Edits to a minibinder against the ParE protein

The target was the plasmid stabilization system protein ParE from Desulfovibrionaceae. Its binding site was a mostly helical surface of hydrophobic and charged side chains, with a tryptophan contributed by a strand.

Target sequence: MGNDAWSVRWTEGALEDFAEIIRYILVNEGSVTARELTDIIRKDAGQRLKTLPMRGHLVPELLQVSREYKEIHIKGFRMVYLPLKAEKTVWIMLVTRAQRSISSMLRKRLMPSVQNKSTPHN

Starting minibinder, 68 residues: MMSEFARKRAEEIAKVLKELRKRGGKKFPFTDEEIKELAEIFPYFPTDNPKFLLKAIIKVYKKMKKEQ

Predicted complex (target, then binder):
């Protein structure tokens, strides 16, 4: 089979991140820039993650927790994703500007285990 | 500029926002200009789920109104 494209899906949290980014750009730079950026991110993320999702970089903030998450950078934005090989699916987990620390977002999104460094045993 | 897919999606978004304005009354007082602006941006929003798409549009709209 010559078509090995991955499905690309966005978590609700990642969609909310992107909506906030759109809002910020719309208010500060205008609707033309917001439209162009939205188009670029959809196209570039879709194409790169559909074809070569394993080429993304490891997420520095997660190196001590998980090496399953990967990231790419598009137009100054940082996109963290999780490739699920068994399902041939990429889940985009969060989107933020590249200069921002994501440790707080990761703690909230990846449950308390990221925040506490230990998993409650039960 | 805008692909045929994006143009059709823009028309659907504009239709949905006009219906929301009509049925929602003072809760969603979209102007025609606001509908046009949102319908030009959100065809590129990366979800096929209409619920998440509408939620994102409304979130951006409300934040725009709050800052005006």

All structures and binding effects were predicted by computation, and none was measured experimentally. Each mutant was made from and compared with the baseline, meaning the best design up to that point.

Phe52Leu, in binder helix 3, was predicted to strengthen binding. Leucine lay against target Glu12 and Leu15, just as phenylalanine had. The contacts alone did not explain the gain, though the smaller side chain may have fitted more easily. This mutant became the baseline.

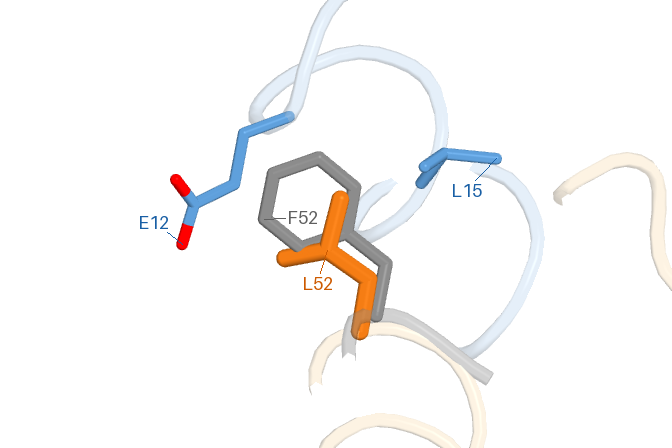
Phe52Leu beside target Glu12 and Leu15, with the old side chain in gray, the new one in orange and target residues in blue. In every panel, a dashed line is a polar contact in that particular model; the text follows the consensus of the predictions, so the two can differ.

For Thr47Trp, in the binder loop between helices 2 and 3, the predicted effect was strongly negative. Threonine had rested on target Leu15, whereas the mutant could not be placed reliably on ParE. The loop probably lacked room for a bulky indole ring.

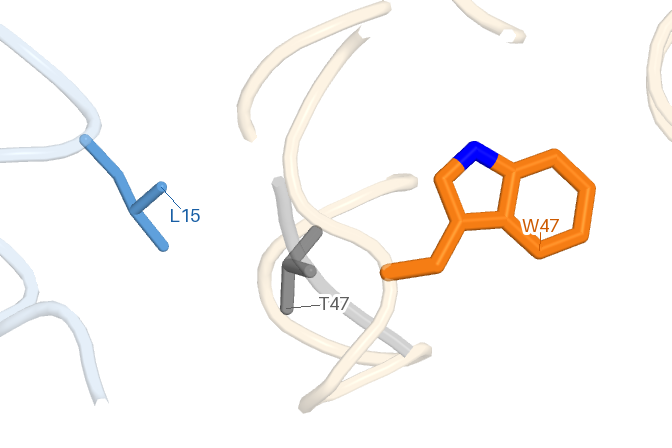
Thr47Trp with target Leu15.

With Tyr44Glu, in binder helix 2, predicted affinity fell sharply. Tyrosine had lain across target Arg35, Thr38 and Asp39, and glutamate left the bound arrangement uncertain. Although glutamate can pair with arginine, it lacks the broad ring surface and may also have been repelled by Asp39.

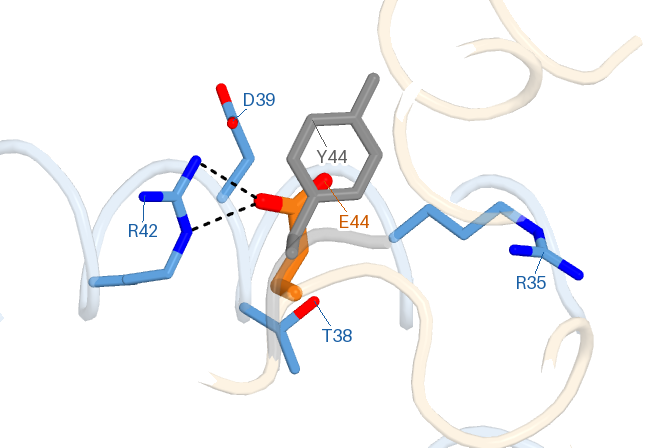
Tyr44Glu among target Arg35, Thr38, Asp39 and Arg42.

Glu67Val, near the end of binder helix 3, left predicted affinity about the same and was not kept. A salt bridge to target Arg23 disappeared, and valine found no lasting partner. That ion pair apparently contributed little, as is common for charges exposed to water.

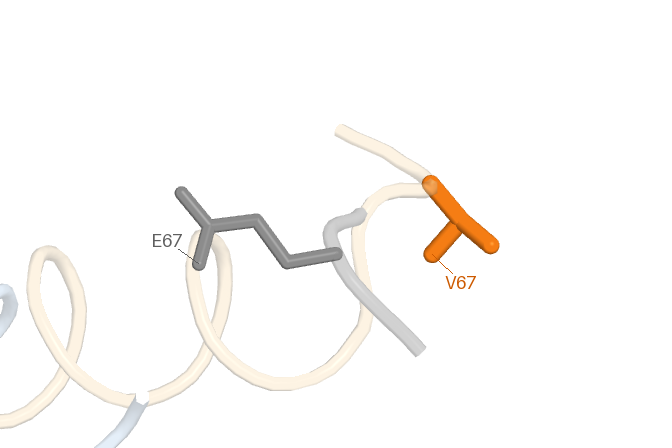
Glu67Val, with the old binder laid onto the new pose and no target residue near enough to draw.

The predicted effect of Lys15Leu, in binder helix 1, was roughly neutral. Neither side chain engaged the target consistently, which probably explained why removing the charge mattered so little. The baseline kept lysine.

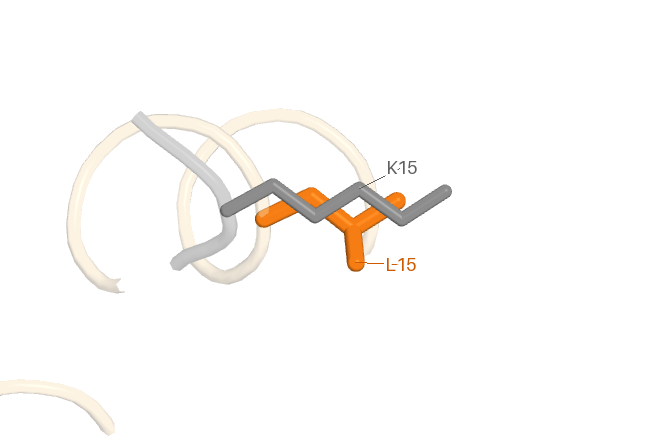
Lys15Leu, with no target residue close enough to show.

Tyr44Asn was predicted to weaken binding greatly. The binder gave up the ring that had covered target Arg35, Thr38 and Asp39, and no dependable complex emerged. Because asparagine is neutral, charge repulsion could not account for both this result and the glutamate one. Loss of aromatic packing was the likelier common cause.

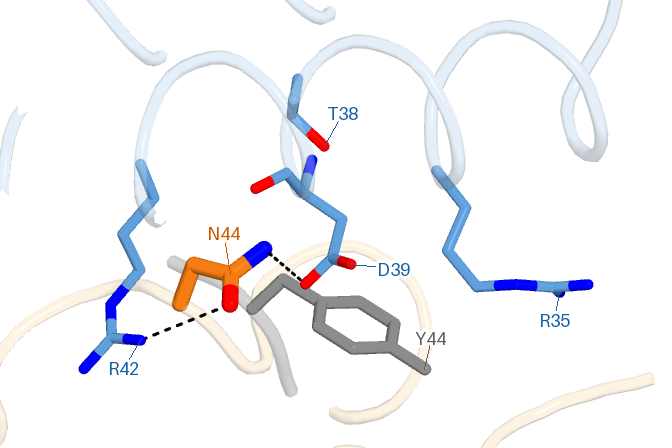
Tyr44Asn with target Arg35, Thr38, Asp39 and Arg42.

Predicted affinity rose with Lys59Tyr, in binder helix 3. Lysine had only grazed target Glu16, while tyrosine settled against Ala19 and Glu20 and formed a hydrogen bond to Glu20. The added packing and polar contact seemed to outweigh the loss of the salt bridge from binder Lys63 to that glutamate. The edit joined Phe52Leu in the baseline.

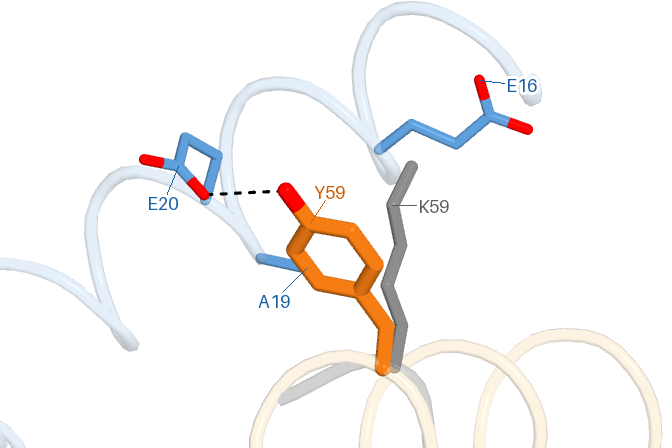
Lys59Tyr near target Glu16, Ala19 and Glu20.

Phe42Arg, in binder helix 2, had a large negative predicted effect. Phenylalanine had leaned on target Ile22, but arginine held no stable contact and the binder shifted. Binder Tyr44 picked up target Ile22, Leu26 and Ala34, while binder Glu37 left target Ser31 and binder Ile41 left target Leu26 and Ser31. A charge was probably ill suited to this nonpolar patch.

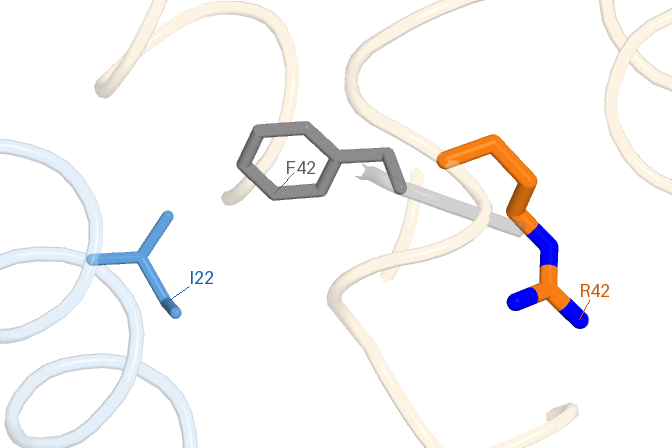
Phe42Arg with target Ile22.

Val60Glu, in binder helix 3, sent predicted affinity far down. Valine had sat against target Ala19 and Arg23, and the mutant had no well-defined binding mode. The cost of burying a carboxylate by Ala19 plausibly exceeded any attraction to Arg23.

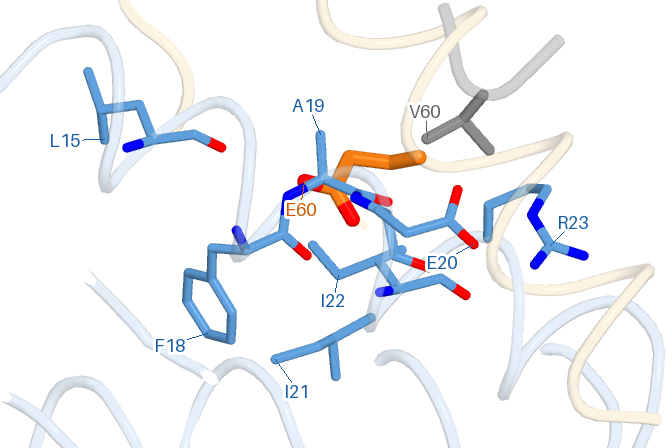
Val60Glu laid onto the earlier design's pose, with target residues including Ala19, Ile22 and Arg23.

The binder loop edit Pro46Phe was predicted to weaken binding severely. Proline had nestled against target Trp10, Leu15 and Phe18, and with phenylalanine the binder's placement became unreliable. Being hydrophobic was apparently not enough here, and proline's compact ring or its restraint of the backbone may have been needed.

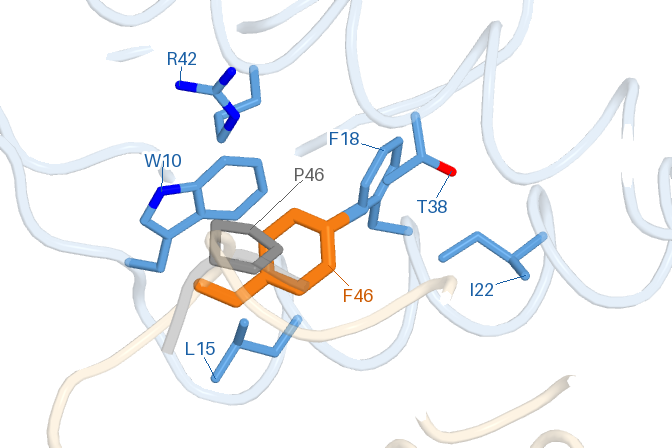
Pro46Phe with target residues including Trp10, Leu15 and Phe18.

At the neighbouring loop position, Phe45Trp lowered predicted affinity steeply. Tryptophan retained the contacts with target Leu15, Phe18, Ala19 and Ile22 and added a backbone hydrogen bond to target Arg42. However, binder Phe42 lost its hold on Ile22, suggesting that the larger ring disturbed the packing around it.

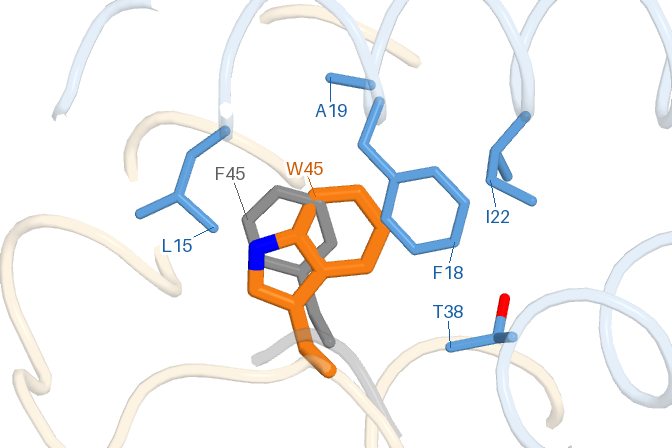
Phe45Trp amid target Leu15, Phe18, Ala19, Ile22 and Thr38.

The predicted effect of Val60Met was negative. Methionine kept target Arg23 but exchanged Ala19 for Ile22. Binder Tyr59 moved from target Ala19 to Glu16, and binder Met64 reached Arg23. Meanwhile, binder Phe42 lost target Ile22 and binder Lys55 lost its salt bridge to target Glu16. The longer side chain seemed to fit only at its neighbours' expense.

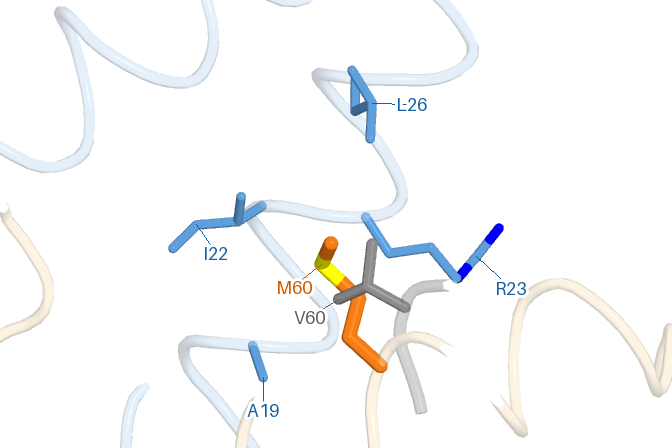
Val60Met beside target Ala19, Ile22, Arg23 and Leu26.

Val60Ile was predicted to weaken binding by a wide margin. Isoleucine preserved valine's contacts with target Ala19 and Arg23 and added Ile22, so the contacts offered no clear explanation. One possibility was a tight space in which a larger, branched residue adapted less readily than flexible methionine.

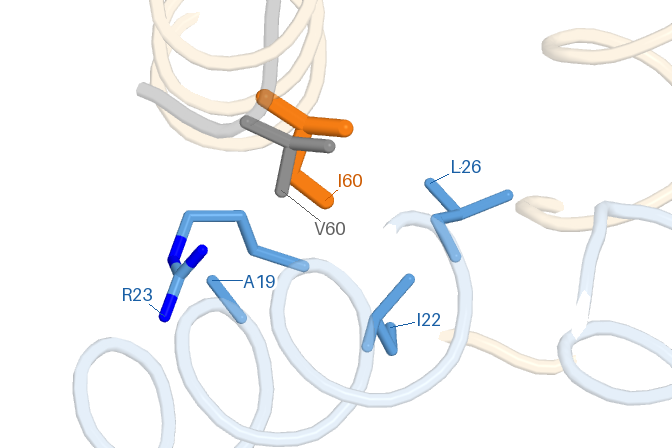
Val60Ile with target Ala19, Ile22, Arg23 and Leu26.

Predicted affinity dropped heavily with Tyr44Arg. In place of the ring's packing on target Arg35, Thr38 and Asp39, there was no trustworthy bound structure. Acidic, neutral and basic replacements had now fared alike, which pointed to the shape and surface of tyrosine as the feature that mattered.

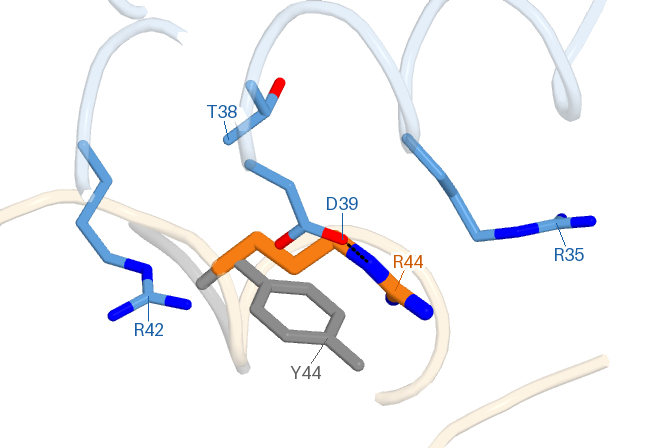
Tyr44Arg near target Arg35, Thr38, Asp39 and Arg42.

Met64Trp, in binder helix 3, had a positive predicted effect. In the baseline, methionine touched target Leu26 and Val27, and tryptophan kept the same partners. Its broad ring may have covered these nonpolar side chains more fully. The edit was carried forward with Phe52Leu/Lys59Tyr.

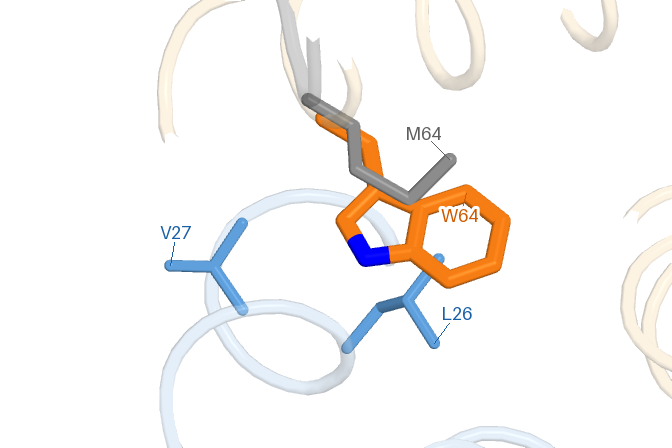
Met64Trp beside target Leu26 and Val27.

With Ala56Arg, also in helix 3, predicted affinity fell a long way. Alanine had only brushed target Ala19, while arginine pressed against Glu16 and Ala19. Binder Lys55 lost its salt bridge to target Glu16, and binder Tyr59 lost its packing on target Glu20, suggesting that the long side chain crowded them out.

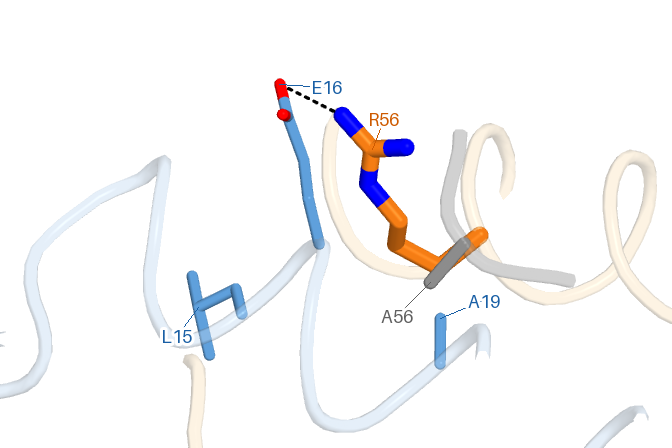
Ala56Arg with target Leu15, Glu16 and Ala19.

Phe45Leu, in the binder loop, was predicted to weaken binding drastically. Phenylalanine had spanned target Leu15, Phe18, Ala19 and Ile22, and leucine yielded no convincing placement. Together with the tryptophan result, this implied a hydrophobic patch closely matched to the size and shape of a phenyl ring.

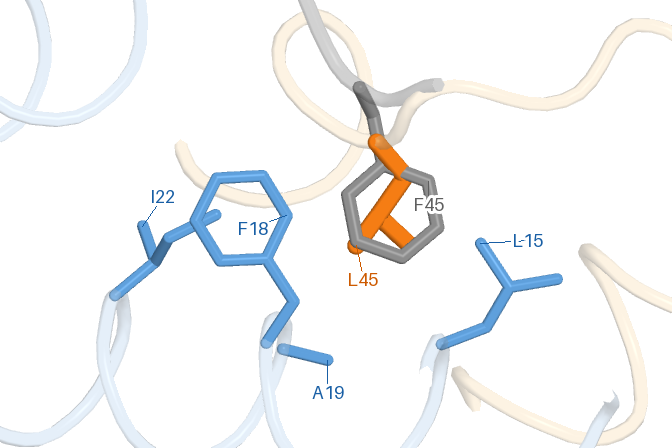
Phe45Leu among target Leu15, Phe18, Ala19 and Ile22.

Leu52Ser made little difference to predicted affinity, and the baseline kept leucine. Serine traded packing on target Glu12 and Leu15 for a hydrogen bond to Glu12, while binder Lys55 lost its salt bridge to that residue. These changes may have offset one another, and the position did not appear to need a large hydrophobic group.

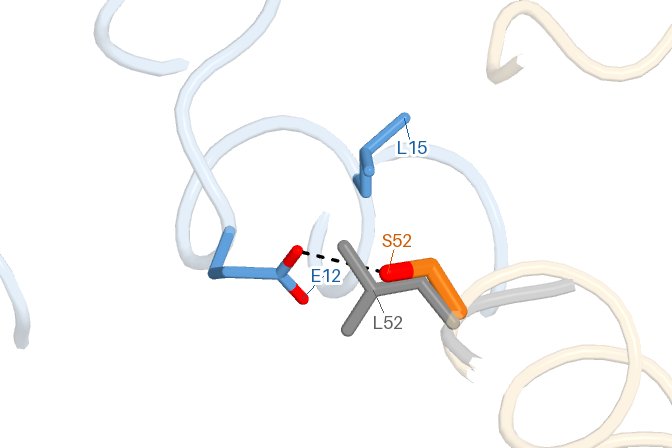
Leu52Ser beside target Glu12 and Leu15.

The best design overall was Phe52Leu/Lys59Tyr/Met64Trp. Its predicted affinity was far above that of the starting binder, and its interface was modelled with confidence.

Final sequence: MMSEFARKRAEEIAKVLKELRKRGGKKFPFTDEEIKELAEIFPYFPTDNPKLLLKAIIYVYKKWKKEQ

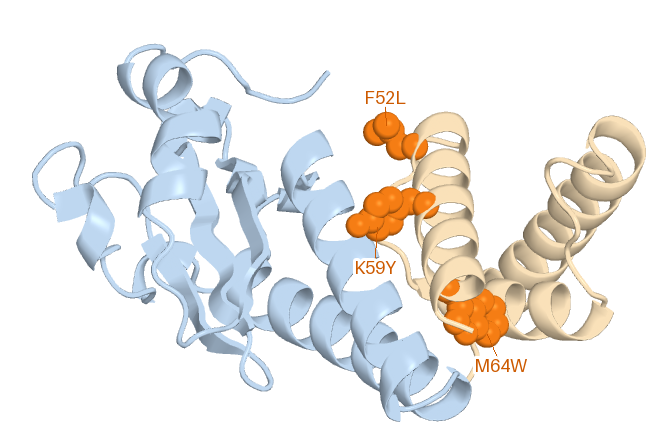
The final complex, with the target in pale blue, the binder in pale orange and the Phe52Leu/Lys59Tyr/Met64Trp side chains as orange spheres.

The predictions favored keeping a closely fitted core, with binder Phe42, Phe45 and Pro46 over the hydrophobic surface formed by target Trp10, Leu15, Phe18, Ala19 and Ile22, and the ring of binder Tyr44 across target Arg35, Thr38 and Asp39. Around that core they preferred small residues, namely binder Thr47, Ala56 and Val60.

The gains lay along binder helix 3, with leucine rather than phenylalanine at 52, a tyrosine at 59 that both packed against and hydrogen-bonded to target Glu20, and a tryptophan at 64 over target Leu26 and Val27. Binder positions 15 and 67 tolerated the edits tried, and 52 accepted serine. The predictions argued against putting charge into the core, removing its aromatic rings or enlarging its snugly placed side chains, even when the larger residue made new contacts.